# Nanobody substitutions against a carboxymuconolactone decarboxylase family protein

The target was a carboxymuconolactone decarboxylase family protein from the Terrabacteria group.

Target sequence: MSDDRYGRGKERFLEVHDEKALATVESLGDLGRAIVEFAYGDVYSRPGLTLRDREIAAVAALVATGRSSQIPQHLRASLKAGLTPDELREIILQTATIAGFPPAMNAMSTLKTVLGPES

Starting nanobody (VHH), numbered sequentially along the chain: QLQLVESGGGLVQAGGSMRLSCAASGTVGIQIMGWHRQAPGKQRELVARIIEKYTDYDDSVKGRFTISRDNTKNTVYLQMNSLKVEDTAVYYCAALAKGSRGYGGEFNYWGQGTQVTVSS

Nothing was tested experimentally; all structures and effects on binding were predicted by a model.

## 1. Y54N

Y54N, in CDR2, was predicted to be strongly deleterious. The binder's Tyr54 had rested against Arg76 and Leu79 on a target helix, and with asparagine no reliable complex emerged. The small amide probably could not cover the same surface as the ring. The starting sequence remained the working design.

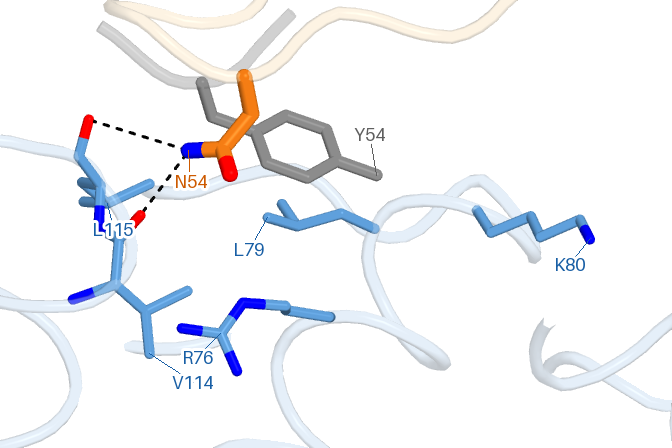
Y54N, with the old side chain in gray, the new in orange, and target residues including Arg76 and Leu79 in blue. Each close-up shows one of several predicted models, with close polar atoms joined by dashes; only those that persist from model to model count as bonds in the text.

## 2. Q31E

The CDR1 substitution Q31E was predicted to weaken binding and was dropped. Gln31 had hydrogen-bonded to target Thr84 and Asp86, including the latter's backbone. The variant could not be placed confidently, perhaps because glutamate lacks the amide's hydrogen-bond donor and brings negative charge beside Asp86.

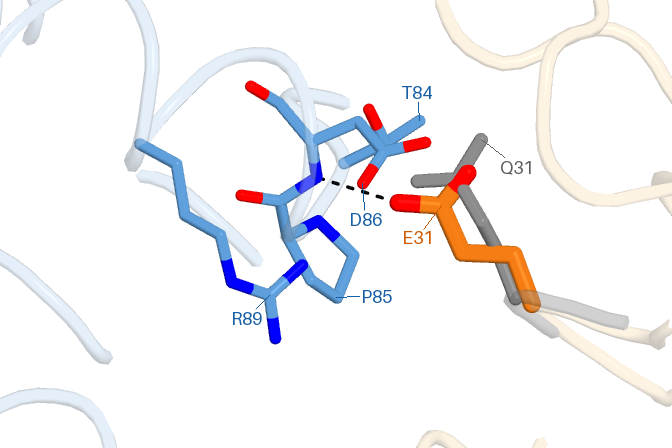
Q31E beside target Thr84, Pro85 and Asp86.

## 3. K98L

K98L, in CDR3, was expected to hurt binding and was not kept. Lys98 had formed a salt bridge with target Asp86 while lying near the like-charged target Arg89. The variant's pose was uncertain, but losing the bridge plausibly outweighed any relief from repulsion.

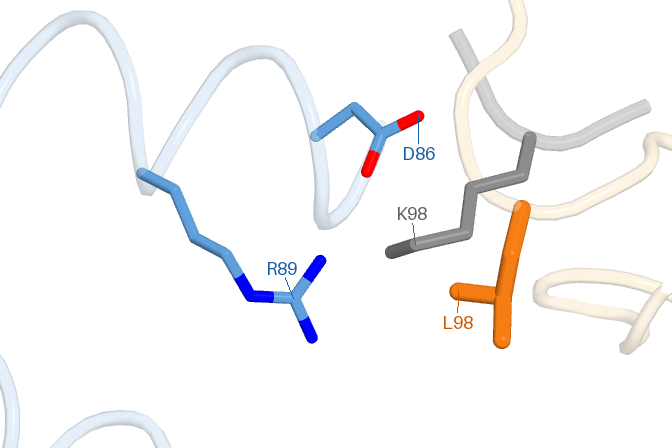
K98L with target Asp86 and Arg89.

## 4. K98L and G102H

Together, K98L and G102H were predicted to weaken binding greatly, and both were discarded. The variant lacked the lysine that paired with target Asp86 and had no dependable pose. Gly102, in CDR3, had only grazed target Arg52, Thr84 and Glu87. Since the pair fared worse than K98L alone, histidine apparently added a penalty, possibly through crowding or reduced backbone freedom.

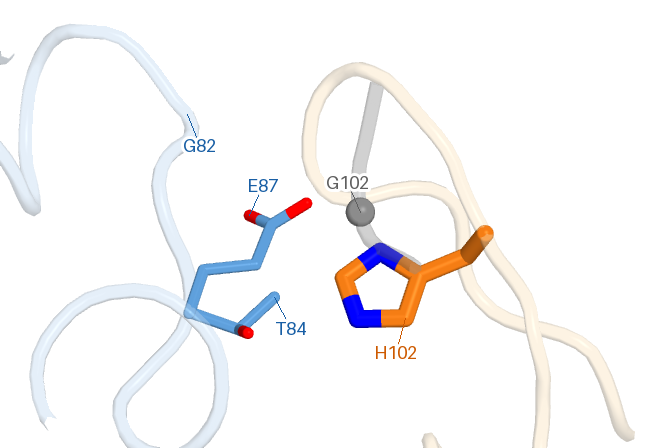
G102H overlaid on the earlier design's pose, with target Gly82, Thr84 and Glu87.

## 5. Y103T

Y103T, in CDR3, was predicted to be neutral, leaving the working design unchanged. Tyr103 had packed against target Arg52, whereas threonine only brushed target Gly82. Binder Gly102 gained a backbone hydrogen bond to Arg52, which may have offset this loss. CDR1 also shifted, with Ile32 losing contact with target Thr84 and Pro85.

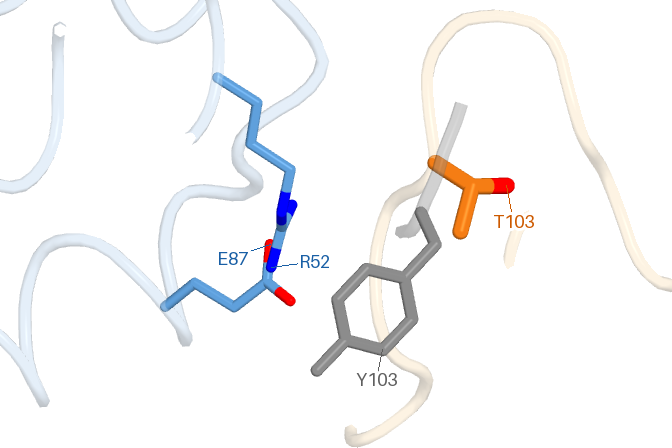
Y103T near target Arg52 and Glu87.

## 6. Y103R

The Y103R variant was about as likely to bind as the working design, by the model, and was not adopted. Arginine still lay against target Arg52 and added a salt bridge to target Asp53, while the backbone of binder Gly104 bonded to target Glu87. Repulsion between the two arginines may have cancelled these gains.

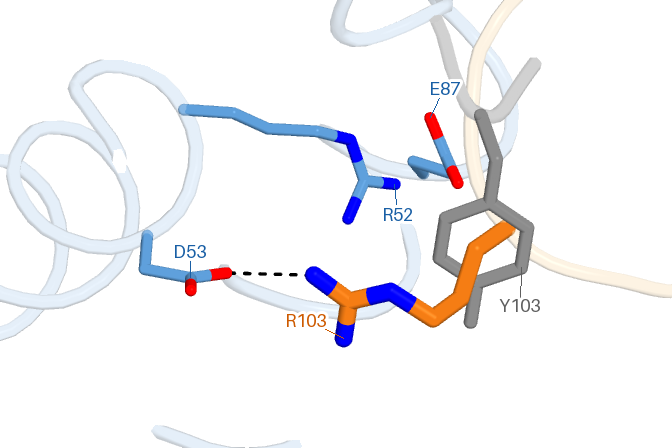
Y103R with target Arg52, Asp53 and Glu87, the old binder overlaid on the new pose.

## 7. G99I

G99I was predicted to be deleterious and was set aside. In CDR3, Gly99 had hydrogen-bonded through its backbone to target Asp86. No trustworthy pose was obtained with isoleucine, whose branched side chain may have disfavored the loop shape behind that bond.

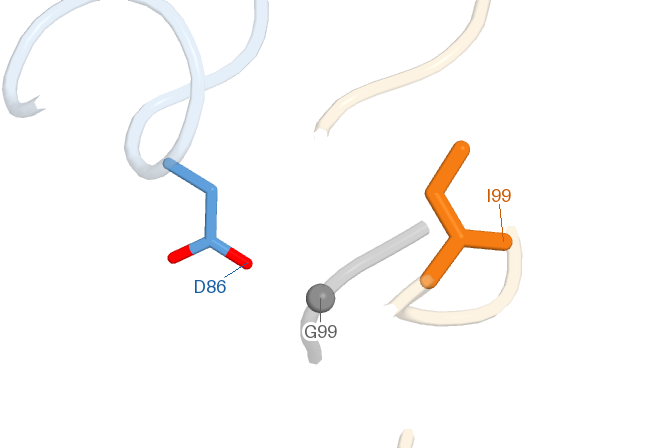
G99I next to target Asp86.

## 8. K53V

The K53V variant was expected to be a weaker binder and was dropped. Lys53, in CDR2, had made a main-chain hydrogen bond with the backbone of target Leu115 and lain along the adjoining Gly116 and Pro117. The variant's placement was unresolved; short, branched valine may have covered this loop poorly.

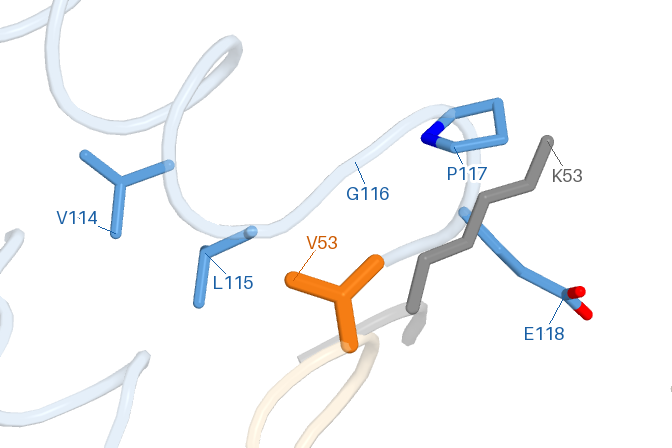
K53V beside target Leu115, Gly116 and Pro117.

## 9. K53W and D56L

The CDR2 pair K53W and D56L was predicted to strengthen binding, and both entered the working design. Trp53 preserved the backbone bond to target Leu115 and the packing against Gly116 and Pro117. Binder Asp56 had lacked a stable partner, whereas Leu56 leaned on target Lys80.

Nearby, binder Arg49 gained a hydrogen bond to the Lys80 backbone and binder Ile51 met target Leu79, although CDR1 gave up some contacts. A broad ring suits proline, and leucine suits lysine's hydrocarbon stem, so improved nonpolar packing was a plausible cause. Neither substitution was tested alone.

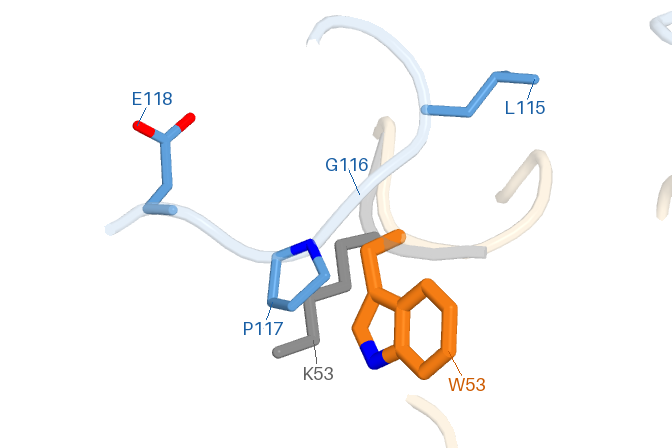
K53W with target Leu115, Gly116 and Pro117.

## 10. Y103H

Y103H was predicted to be beneficial and was carried forward. Tyrosine's packing against target Arg52 gave way to a marginal contact between histidine and target Gly82. These contacts did not explain the improvement.

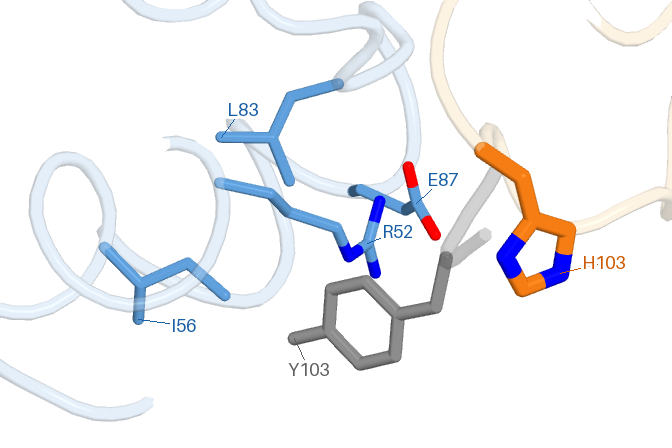
Y103H near target Arg52, Leu83 and Glu87.

## 11. G102Y

By the model, G102Y made the nanobody less likely to bind, so glycine stayed. In the working design, the Gly102 backbone hydrogen-bonded to target Arg52 and Glu87; tyrosine merely skimmed both. Together with the earlier histidine result, this suggested that a bulky side chain here kept the loop from seating closely.

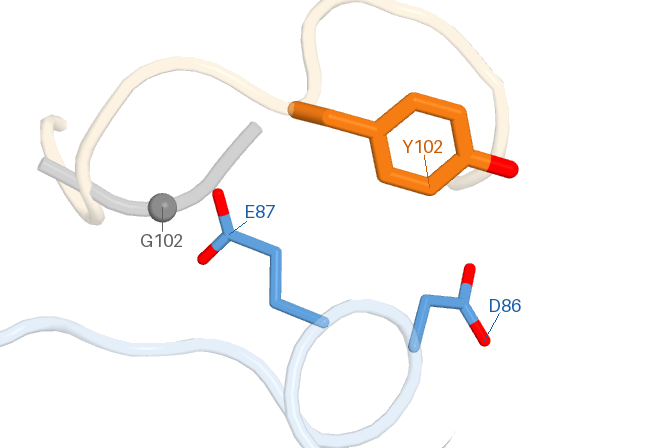
G102Y with target Asp86 and Glu87, the old binder overlaid on the new pose.

## 12. Y54K

Y54K was expected to hurt binding severely and was rejected. Tyr54 had by now been contacting target Leu115 as well as Arg76 and Leu79, and the variant yielded no reliable pose. Lysine, like asparagine, probably could not replace the flat ring, and its charge may also have been repelled by Arg76.

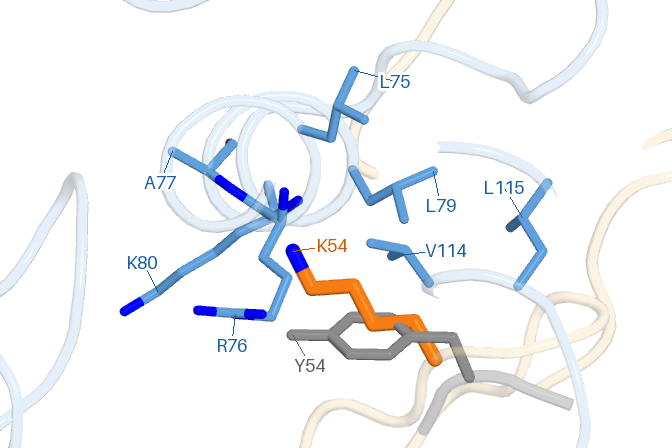
Y54K overlaid on the earlier design's pose, with target Arg76, Leu79 and Leu115.

## 13. W53Y and Y54V

The variant combining W53Y and Y54V was expected to be a much weaker binder and was not retained. Trp53 had covered target Gly116 and Pro117, and Tyr54 had covered target Arg76, Leu79 and Leu115; the new arrangement was uncertain. Earlier results made the loss of Tyr54 the likelier cause, but the two effects were not separated.

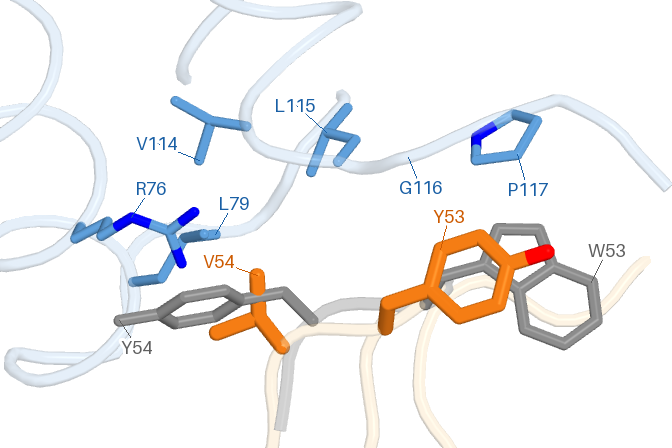
W53Y and Y54V with target Arg76, Leu79, Leu115 and Pro117.

## 14. R101L

R101L, in CDR3, was predicted to weaken binding sharply, and arginine was kept. Arg101 had formed a salt bridge with target Glu87 despite sitting near target Arg52. With leucine the model found no convincing complex, suggesting that a charged side chain here was worth the nearby repulsion.

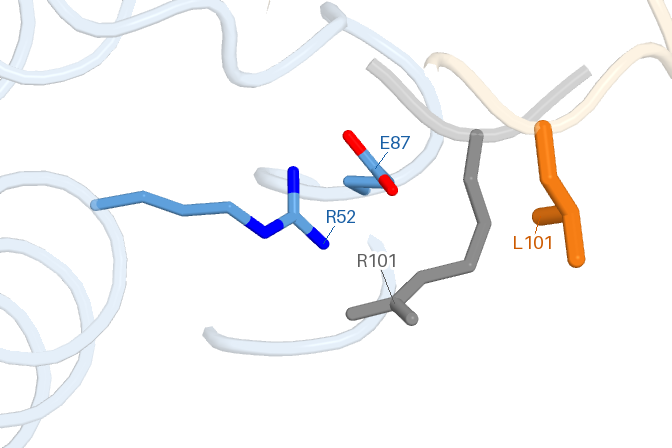
R101L overlaid on the earlier design's pose, with target Arg52 and Glu87.

## 15. G104K

G104K was expected to help binding and joined the working design. Gly104, in CDR3, had scarcely reached target Ala81 and Gly82. Lysine packed against Ala81, at the end of a helix, and the two backbones formed a hydrogen bond. Binder His103 also settled against target Arg52. No new salt bridge appeared, so the benefit probably came from better seating of the loop.

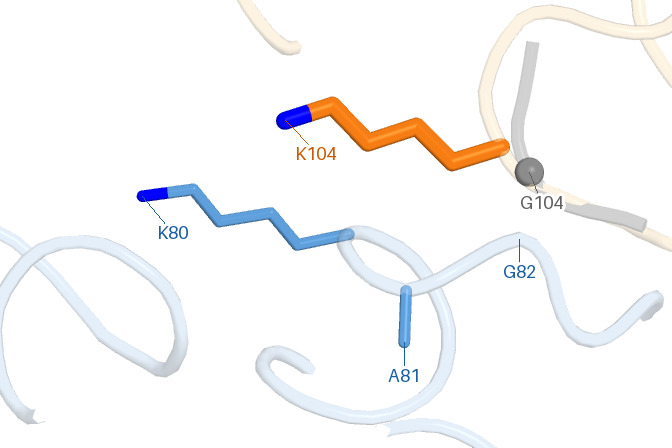
G104K beside target Lys80, Ala81 and Gly82.

## 16. K104N

K104N was predicted to be deleterious, and lysine remained. Asparagine lost both the backbone bond and the packing with target Ala81, and binder His103 no longer rested on target Arg52. Lysine's long aliphatic chain apparently supplied support that neither glycine nor asparagine offered.

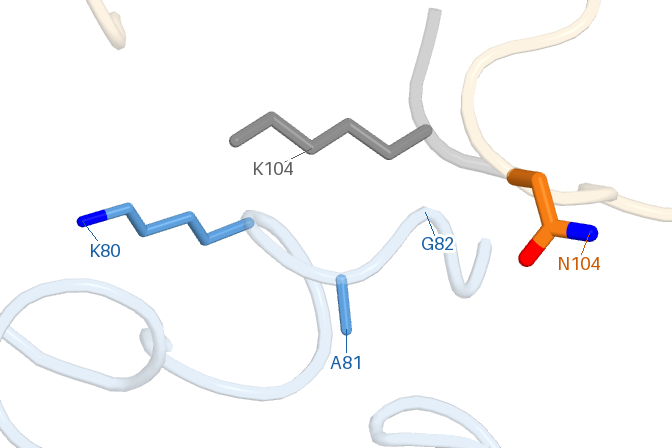
K104N beside target Lys80, Ala81 and Gly82.

## Final design and target preferences

The best design was variant 15, carrying K53W, D56L, Y103H and G104K. It was expected to be a much stronger binder than the start, and its interface was modelled with confidence.

Final sequence: QLQLVESGGGLVQAGGSMRLSCAASGTVGIQIMGWHRQAPGKQRELVARIIEWYTLYDDSVKGRFTISRDNTKNTVYLQMNSLKVEDTAVYYCAALAKGSRGHKGEFNYWGQGTQVTVSS

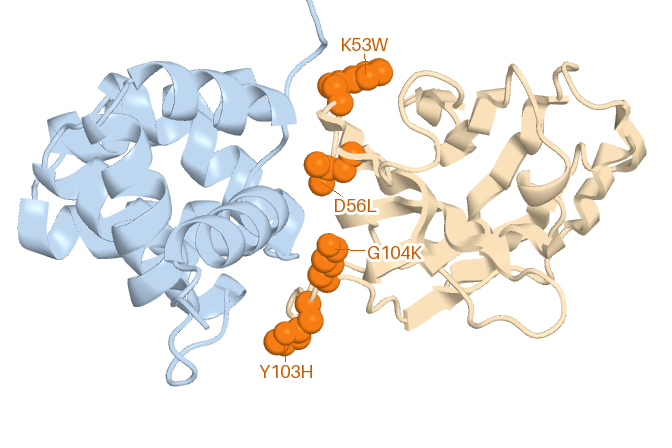
The final complex, with the target pale blue, the binder pale orange and the side chains changed by K53W, D56L, Y103H and G104K as orange spheres.

In CDR2, the predictions favored aromatic and nonpolar side chains: above all Tyr54 against target Arg76, Leu79 and Leu115, and, as a pair, Trp53 over target Pro117 and Leu56 on target Lys80. Near the target's acidic Asp86 and Glu87, they favored a neutral amide at binder position 31 and positive charges at 98 and 101, although the Arg101 salt bridge was absent from the final model. Elsewhere in CDR3, they favored glycine at 99 and 102, histidine at 103, and a long side chain, lysine, at 104 against target Ala81.

They disfavored replacing binder Tyr54, valine at 53, an acid at 31, leucine in place of either charge at 98 or 101, bulk at 99 or 102, and a short side chain at 104.